The binder covered a face of an MbtH-like domain-containing protein made up of short strands, an adjoining helix and the surrounding loops, where aromatic and aliphatic side chains lay among charged ones. The starting design was an antibody Fv, and mutations were made in successive rounds to the best design so far, termed the reference. All structures and binding outcomes described here were computed, and none was measured. Residues are numbered sequentially along each chain rather than by an antibody scheme.

Target sequence: MSDSEDSETIFRVVVNHEEQYSIWPATRDLPLGWRAEGTEGTRAACLQHIEKVWTDMRPLSLRQAMDGQGGQ

Starting design: VH: EVQLVQSGAEVKKPGESLKISCKGSGYDITDDFMGWVRQMPGKGLEWMGFIFPRAGRANYAPSFQGQVTISADKSISTAYLQWSSLKASDTAMYYCARIRLVDAYRLLESWGQGTLVTVSS VL: DIQMTQSPSSLSASVGDRVTITCRASQSINNFLAWYQQKPGKAPKLLIYAASSLQSGVPSRFSGSGSGTDFTLTISSLQPEDFATYYCQQNYKFPLTFGQGTKVEIK

Backbone model:
Amino acid sequence: MSDSEDSETIFRVVVNHEEQYSIWPATRDLPLGWRAEGTEGTRAACLQHIEKVWTDMRPLSLRQAMDGQGGQ
Amino acid sequence: EVQLVQSGAEVKKPGESLKISCKGSGYDITDDFMGWVRQMPGKGLEWMGFIFPRAGRANYAPSFQGQVTISADKSISTAYLQWSSLKASDTAMYYCARIRLVDAYRLLESWGQGTLVTVSS
Amino acid sequence: DIQMTQSPSSLSASVGDRVTITCRASQSINNFLAWYQQKPGKAPKLLIYAASSLQSGVPSRFSGSGSGTDFTLTISSLQPEDFATYYCQQNYKFPLTFGQGTKVEIK
């Protein structure tokens, strides 16, 4: 992915089963192990969404292990 | 062109505090993550954690949680790695590295030159 | 965490040799595997991403293969500048984890 494409490219916010986030070009097949989260837009819009929703950046399995009860 | 420039080598005593820096240029550091990697003398690479500077939120590998603080000052495009009380076992080379958020591959494509931290009694 | 195990820990080879380094993940990481080269006193350099994609500027004698849990880095004809330590790294999920490294030495 080239930096030069990002201003006009539509991205999808993607998330894996460990609740970790990335963005991905909307025109490309999703990377293995990742699903569309539902948010699409410019790079800036997707990053703003991730900033808002990804508040605990530990993988889900680690959060559950460290919290002893599968935490919040 | 992307460049990551780290602060200079440090020689410290156990119990002292330290904050080392990594300044990014050639891109907006709030678009990506900044990671930190430790390499103890003669040893391999160890992932310490990262910061998402846009959000000001850090994530730590389990063995480093509570041992260091990762932070950033986005107004000067700089990430930090900080110890409140150094131990001799903190002696190592520390690298920062850019991780592009736009690509799920989490590539450590651009690296700083490294900061050697020596902690000796 | 995902454990990454490299083999061998070190090897000796001559210029012109074919060198193969393997890396095994403790769980499936699909193709989210990168290879790095590190020379003494220098930061690591990305060689291969997505298991088999060659990073820009990296000579074609380097290649990667594998998916799931078993991966291989191959140097088809070893050159003098290739004597270094090589690391695999999973980039499927945080925390990122590296193999322990493989030192390639001149015979």
């Amino acid at each position: 992915m080239s930096d030069s494409e990002d201003s006009e490219t539509i991205f999808r916010v993607v998330v894996n089963h460990e609740e970790q986030y990335s963005i991905w070009p909307a025109t490309r097949d999703l990377p293995l192990g990742w699903r569309a989260e539902g948010t699409e837009g410019t790079r800036a819009a997707c990053l703003q969404h991730i900033e808002k929703v990804w508040t605990d950046m530990r993988p889900l399995s680690l959060r559950q292990a460290m919290d002893g009860q599968g935490g919040q | 062109e992307v460049q990551l420039v780290q602060s200079g080598a440090e020689v410290k005593k156990p119990g002292e505090s330290l904050k080392i820096s990594c300044k990014g240029s050639g891109y907006d550091i709030t678009d990506d993550f900044m990671g930190w990697v430790r390499q103890m003398p003669g040893k391999g690479l160890e992932w310490m954690g990262f910061i998402f500077p846009r959000a000001g939120r850090a994530n730590y590998a389990p063995s480093f949680q509570g041992q260091v603080t990762i932070s950033a000052d986005k107004s000067i495009s700089t990430a930090y790695l900080q110890w409140s009380s150094l131990k001799a076992s903190d002696t190592a080379m520390y690298y920062c590295a850019r991780i592009r958020l736009v690509d799920a591959y989490r590539l450590l494509e651009s690296w700083g030159q490294g900061t050697l931290v020596t902690v000796s009694s | 965490d995902i454990q990454m195990t490299q083999s061998p820990s070190s090897l000796s080879a001559s210029v012109g040799d074919r060198v193969t380094i393997t890396c095994r993940a403790s769980q499936s990481i699909n193709n989210f595997l990168a290879w790095y080269q590190q020379k003494p006193g220098k930061a690591p350099k990305l060689l291969i991403y997505a298991a088999s994609s060659l990073q820009s500027g990296v000579p074609s004698r380097f290649s990667g293969s594998g998916s799931g849990t078993d991966f291989t880095l191959t140097i088809s004809s070893l050159q003098p500048e290739d004597f270094a330590t090589y690391y695999c790294q999973q980039n499927y999920k945080f925390p990122l984890t590296f193999g322990q490294g493989t030192k390639v030495e001149i015979k």

## Round 1: VH 106

It would seem that VH R106F, in CDR-H3, raised predicted affinity. The arginine had hydrogen-bonded to the backbone of target Y21, whereas the phenylalanine packed against target Q20 and W34. VH F33 also gained contact with target M57. A ring beside the tryptophan was presumably worth more than the lost hydrogen bond, and the variant became the reference.

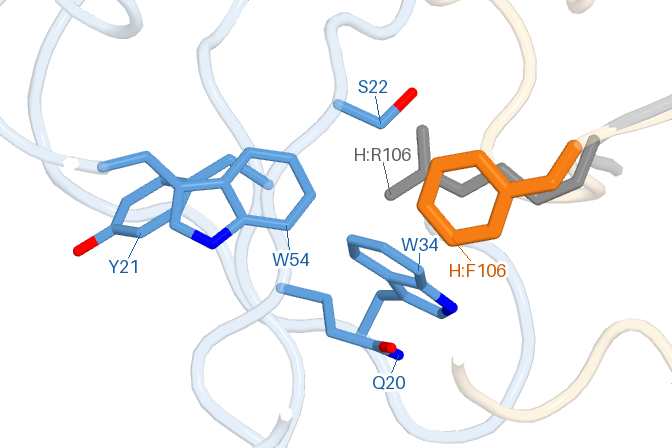
VH R106F near target Q20, Y21 and W34, with the old side chain in gray, the new in orange and target residues in blue. Dashes in these pictures mark polar contacts in a single prediction; the text goes by what most predictions agree on, which may be fewer bonds.

## Round 2: VH 33 and 54, VL 92

Taken together, VH F33N, VH R54L and VL Y92S appeared to disfavor predicted binding strongly. In the reference, VH F33 had lain against target W54 and M57, VH R54 against target L47 and E51, and VL Y92 against target H17. The variant could not be placed reliably, so no single loss could be blamed.

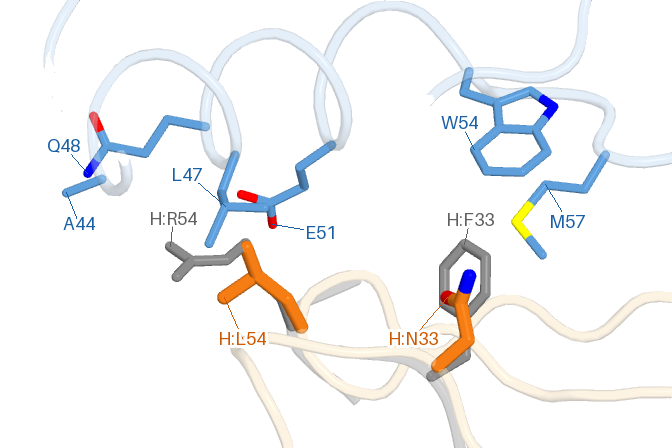
VH R54L and F33N near target L47, E51, W54 and M57.

## Round 3: VH 57, 59 and 103

In the presence of VH R57D, N59L and D103L, modelled binding was greatly diminished, and no dependable complex emerged. VH R57 had hydrogen-bonded to the backbone of target E51 and W54, VH N59 had bonded to that of target M57, and VH D103 had touched target W24. Neither aspartate nor leucine can donate a side-chain hydrogen bond, which may have mattered at the first two sites.

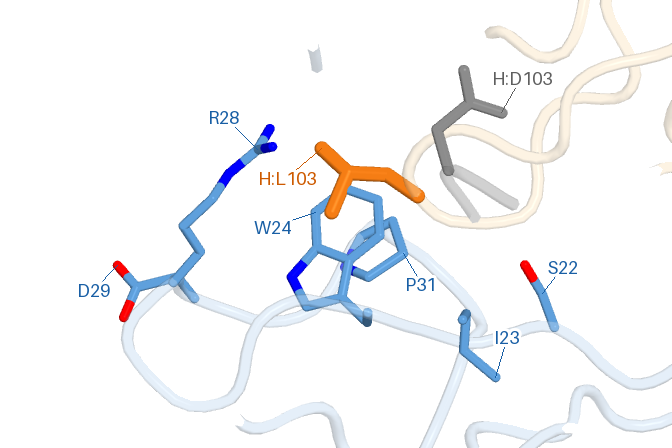
VH D103L, overlaid on the reference pose, near target I23, W24 and P31.

## Round 4: VH 31 and 33, VL 32

Introducing VH D31E, VH F33L and VL F32M was predicted to raise binding. In CDR-H1, the longer glutamate kept the contact with target L47 and added a salt bridge to target R43. VH R54 also formed one with target E51. Meanwhile, VH L33 lost steady contact with the target and VL M32 only grazed target W34. The new ion pairs may have outweighed the lost aromatic packing, although no mutation was isolated. All three were carried forward.

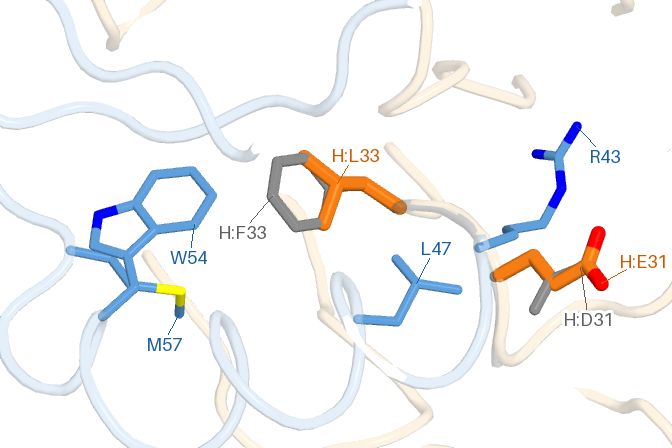
VH D31E and F33L near target R43, L47, W54 and M57.

## Round 5: VH 50

The model suggested that VH F50Y, in CDR-H2, left affinity lower than before. The tyrosine still packed against target M57 and added a hydrogen bond to its backbone, so the contacts did not explain the decline. The cost of burying a hydroxyl is one possibility.

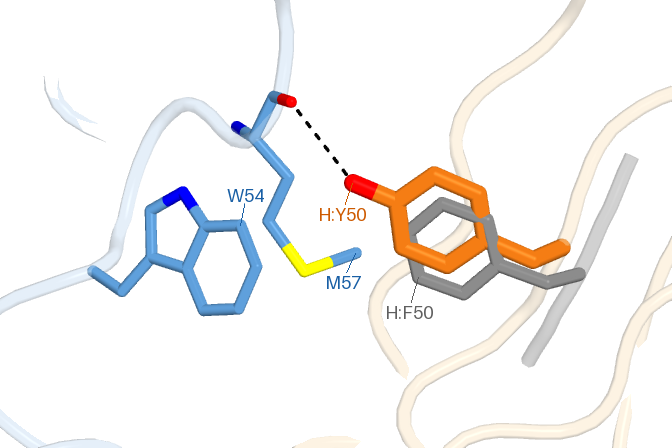
VH F50Y beside target W54 and M57.

## Round 6: VH 31 and 103, VL 93

It would seem that VH E31D, VH D103Y and VL K93D lowered predicted affinity sharply. VH Y103 made new contacts, including target W24, P25 and R28. However, the shortened VH D31 hardly reached target R43, VL D93 forfeited the lysine's salt bridge to target E18, and VH L101 lost its hydrogen bonds to target S22 and I23. The added packing apparently could not offset these losses.

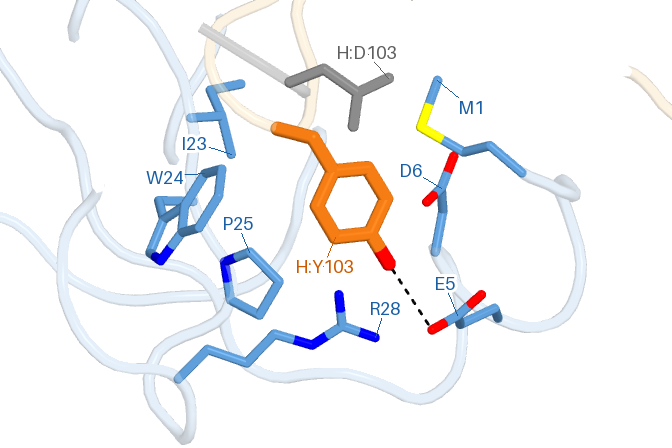
VH D103Y among target E5, W24, P25 and R28.

## Round 7: VH 101, 105 and 106

As a set, VH L101Y, Y105M and F106T appeared to disfavor modelled binding. VH Y101 bonded to the backbone of target Y21, but lacked the leucine's main-chain pairing with target I23. VH M105 gave up the packing on target W24, and VH T106 made no lasting contact. The binder shifted and VH E31 lost its contacts, suggesting that CDR-H3 helped to position the whole Fv.

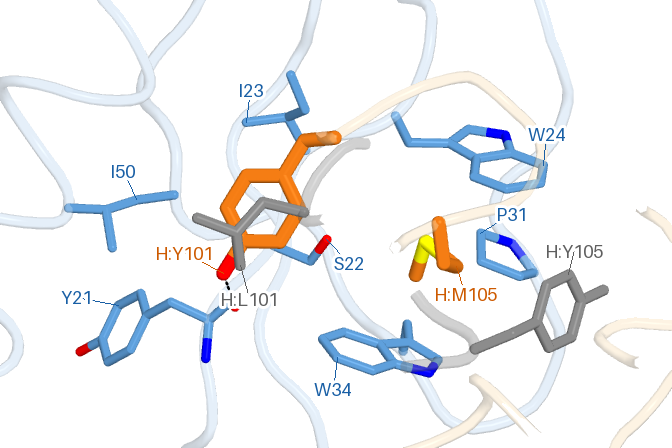
VH L101Y and Y105M near target Y21, S22, I23 and W24.

## Round 8: VH 33, 52 and 106

With VH L33N, F52L and F106L present, predicted binding was much reduced, and the model found no convincing pose. VH L33 had made no stable contact, but VH F52 had covered target I50, E51 and M57, and VH F106 had met target Q20 and W34. Removing both rings at once may have cost too much packing.

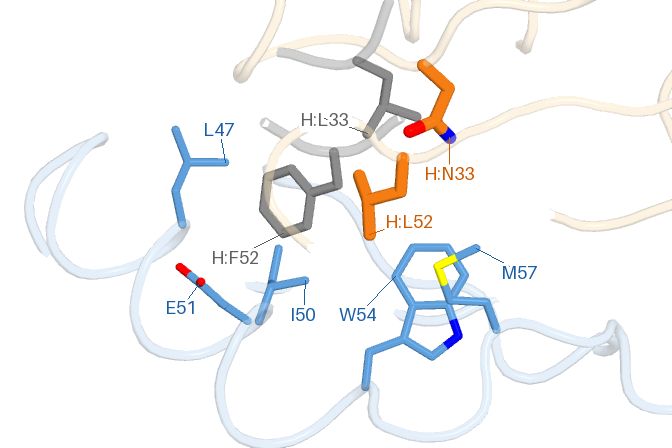
VH F52L and L33N near target I50, E51, W54 and M57.

## Round 9: VH 54 and 106, VL 32

Introducing VH R54Y, VH F106M and VL M32W was predicted to lower binding substantially. VH Y54 lay along the target helix without the salt bridge to target E51, and VH M106 kept target W34 but lost target Q20. VL W32 packed on target W34 and bonded to the backbone of target L32, gains that seemingly failed to compensate.

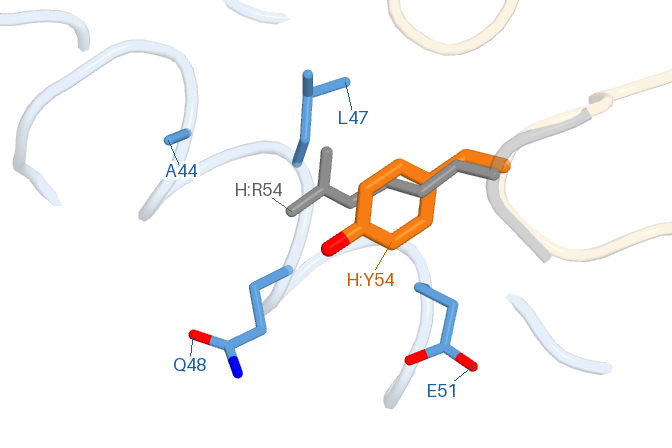
VH R54Y beside target L47, Q48 and E51.

## Round 10: VH 57 and 102, VL 92

The model suggested that VH R57H, VH V102W and VL Y92N left affinity below that of the reference. The histidine retained packing on target T55 and M57 but lost both hydrogen bonds made by the arginine. The bulky tryptophan exchanged target F11 for S2 and D3, and the VH E31 salt bridge disappeared. VL N92 preserved a main-chain bond to target Q20, making the VH mutations the likelier causes.

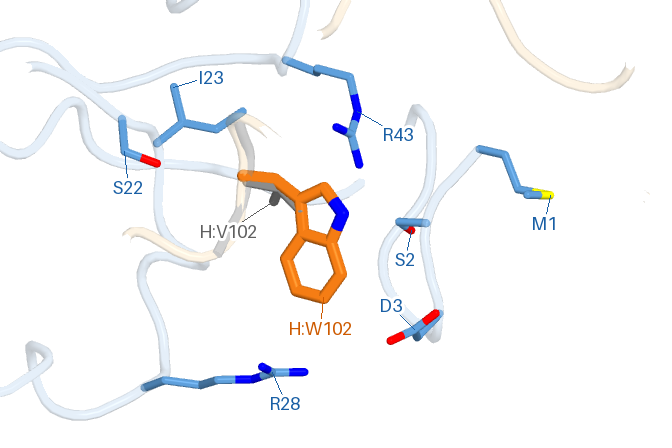
VH V102W near target S2, D3 and I23.

## Round 11: VL 93

It would seem that VL K93L, in CDR-L3, reduced predicted affinity. The lysine had formed a salt bridge with target E18, hydrogen-bonded to target S61 and packed on target P59. Leucine kept only packing against target E18, and VL Y92 lost its bond to target Q20. The site appeared to need the charged amine.

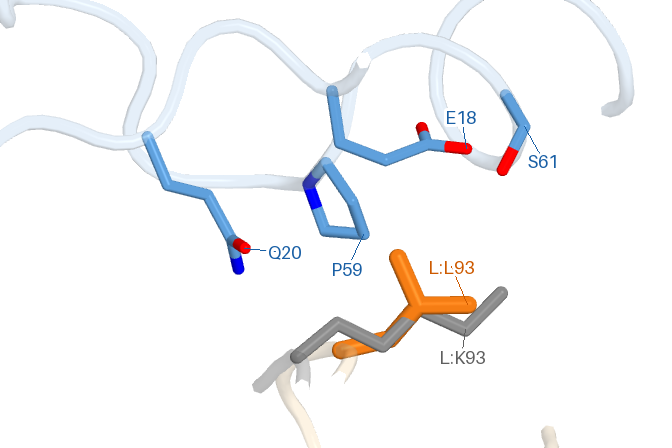
VL K93L among target E18, Q20, P59 and S61.

## Round 12: VH 54 and 101, VL 94

In combination, VH R54Y, VH L101Y and VL F94L appeared to disfavor computed binding heavily. The original residues had engaged target E51, the target strand at S22 and I23, and target Q20, respectively. The variant's placement was too uncertain to interpret, although both tyrosines had featured in earlier declines.

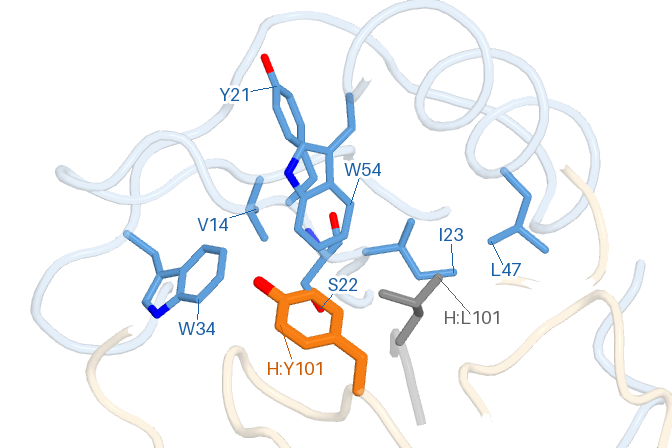
VH L101Y, overlaid on the reference pose, near target Y21, S22, I23 and L47.

## Round 13: VH 50, 56 and 100

In the presence of VH F50L, G56S and R100P, predicted binding was enhanced. VH R100 had placed a positive charge near target R43, and proline removed this probable repulsion. VH L50 only brushed target M57, while neither residue at VH 56 held a contact. Elsewhere, VH A104 gained a main-chain hydrogen bond to target W34, and VH F106 reached target W54. CDR-H3 may thus have settled more closely, though credit could not be apportioned. All three mutations entered the reference.

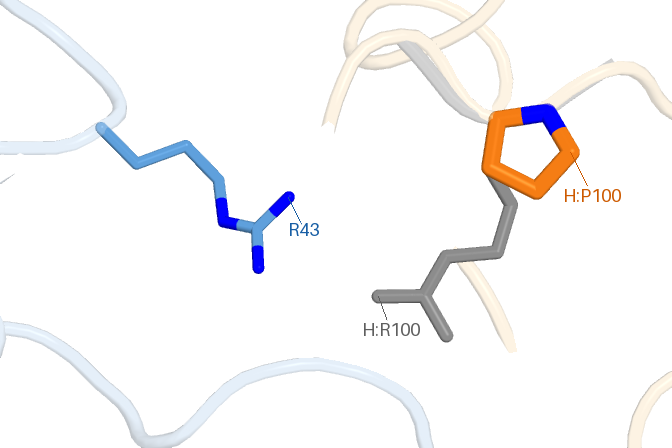
VH R100P beside target R43.

## Round 14: VL 93

Introducing VL K93D was predicted to lower binding markedly. The salt bridge to target E18 became a close approach of like charges, the bond to target S61 vanished, and VL Y92 and F94 lost their main-chain bonds to target Q20. The penalty exceeded that for leucine in round 11, consistent with repulsion adding to lost attraction. This mutation may also have explained much of round 6.

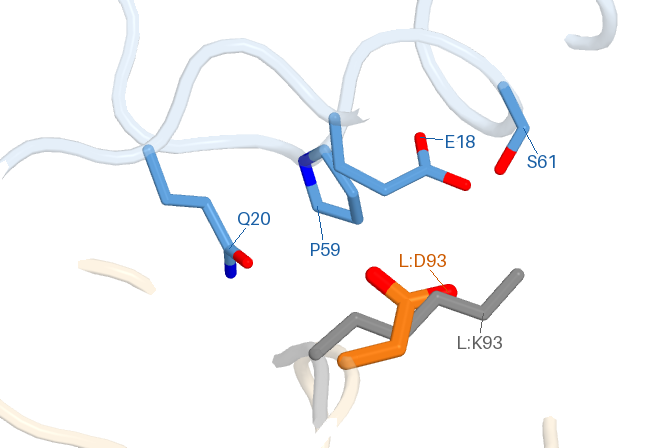
VL K93D among target E18, Q20, P59 and S61.

## Round 15: VH 52

The model suggested that VH F52L left affinity roughly where it was. Leucine kept contact with target M57 while losing target I50 and E51, so the ring's wider reach apparently contributed little. This made it an unlikely sole cause of the decline in round 8. The reference retained phenylalanine.

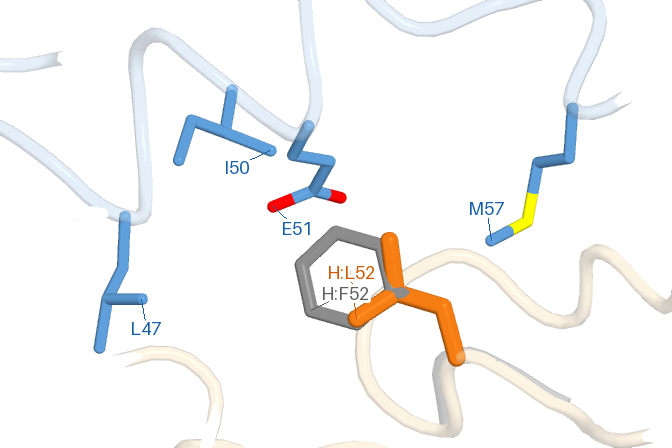
VH F52L near target I50, E51 and M57.

## Round 16: VH 57 and 101, VL 31

It would seem that VH R57E, VH L101K and VL N31S left predicted affinity far lower, with no credible pose. VL N31 had scarcely touched target L32, so the VH mutations were more suspect. One replaced a hydrogen-bond donor with an acid near target E51, and the other put a charge where leucine had lain against the target strand.

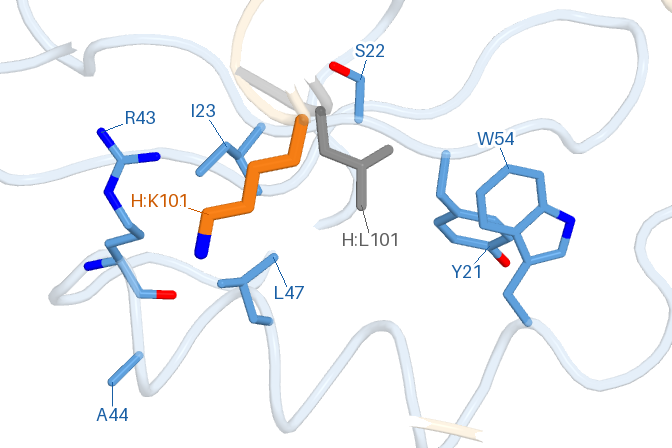
VH L101K, overlaid on the reference pose, near target S22, I23, R43 and L47.

## Round 17: VH 54, VL 30 and 31

Taken together, VH R54F, VL N30F and VL N31Y appeared to disfavor predicted binding. In CDR-L1, VL F30 lost contact with target L32, while VL Y31 packed against it and bonded to its backbone. VH F54 covered target L47, Q48 and E51 but could form no salt bridge, a plausible cost shared with round 9.

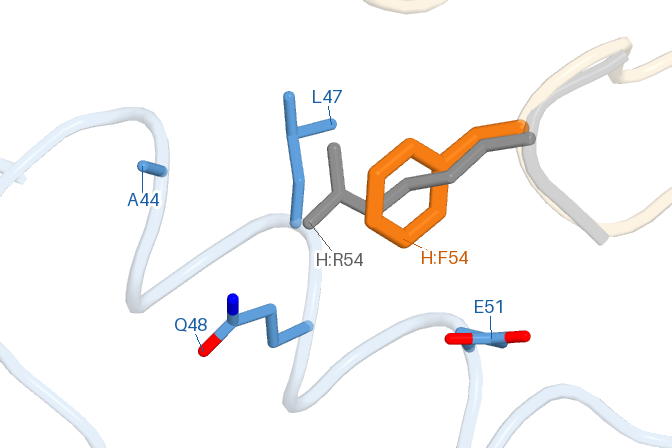
VH R54F beside target L47, Q48 and E51.

## Round 18: VH 52 and 57, VL 30

With VH F52L, VH R57K and VL N30S in place, modelled binding was diminished. VH L52 again touched only target M57, and VL S30 largely withdrew from target L32. VH K57 preserved the charge and packing but lost the bonds to the backbone of target E51 and W54. Since VH F52L alone had been neutral, the missing guanidinium was a likely contributor.

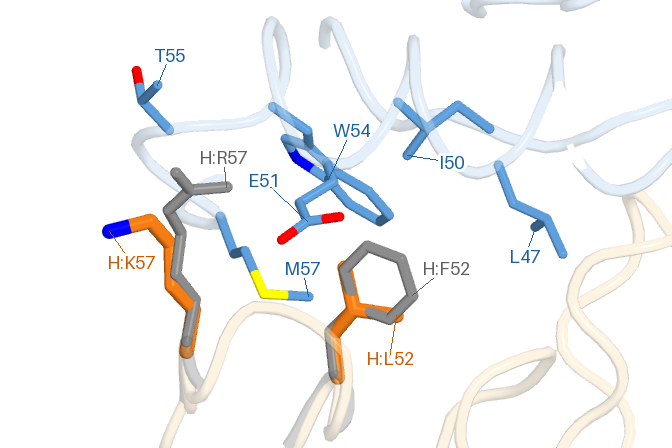
VH R57K and F52L near target E51, W54, T55 and M57.

## The final design and the target's preferences

The best design was that of round 13, which was predicted to bind far better than the start and had a confidently modelled interface. It carried VH D31E, F33L, F50L, G56S, R100P and R106F, together with VL F32M.

Final design: VH: EVQLVQSGAEVKKPGESLKISCKGSGYDITEDLMGWVRQMPGKGLEWMGLIFPRASRANYAPSFQGQVTISADKSISTAYLQWSSLKASDTAMYYCARIPLVDAYFLLESWGQGTLVTVSS VL: DIQMTQSPSSLSASVGDRVTITCRASQSINNMLAWYQQKPGKAPKLLIYAASSLQSGVPSRFSGSGSGTDFTLTISSLQPEDFATYYCQQNYKFPLTFGQGTKVEIK

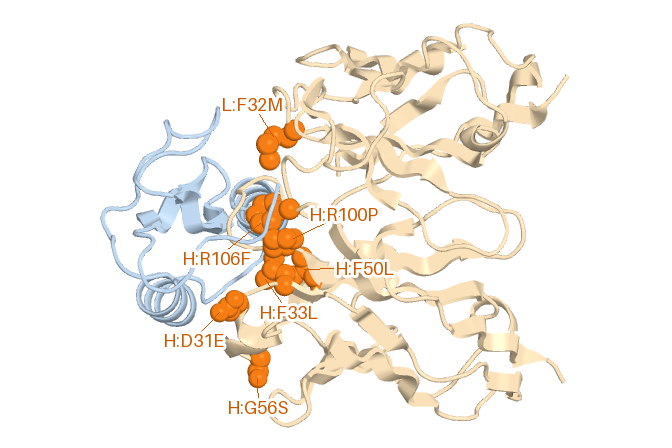
The final complex, with the target in pale blue, the binder in pale orange and side chains that differ from the start as orange spheres.

The predictions favored a largely nonpolar CDR-H3 laid along the target strand. VH L101 paired with target I23 through its main chain, VH V102 and A104 supplied compact packing, VH Y105 met target W24, and VH F106 lay against target Q20, W34 and W54. Around this core they favored complementary charges: lysine at VL 93 for target E18, glutamate at VH 31 for target R43, and arginine at VH 54 for target E51. Arginine was also preferred at VH 57, where it bonded to the target backbone, while either phenylalanine or leucine served at VH 52.

The single mutations argued against an acidic or aliphatic residue at VL 93 and a tyrosine at VH 50. Less certainly, because the evidence came from combined mutations, the predictions disfavored replacing either CDR-H2 arginine, enlarging VH 101 or 102, and keeping a positive charge at VH 100 beside target R43. Added contacts alone were a poor guide to predicted affinity, particularly when they came at the expense of a salt bridge or main-chain hydrogen bond.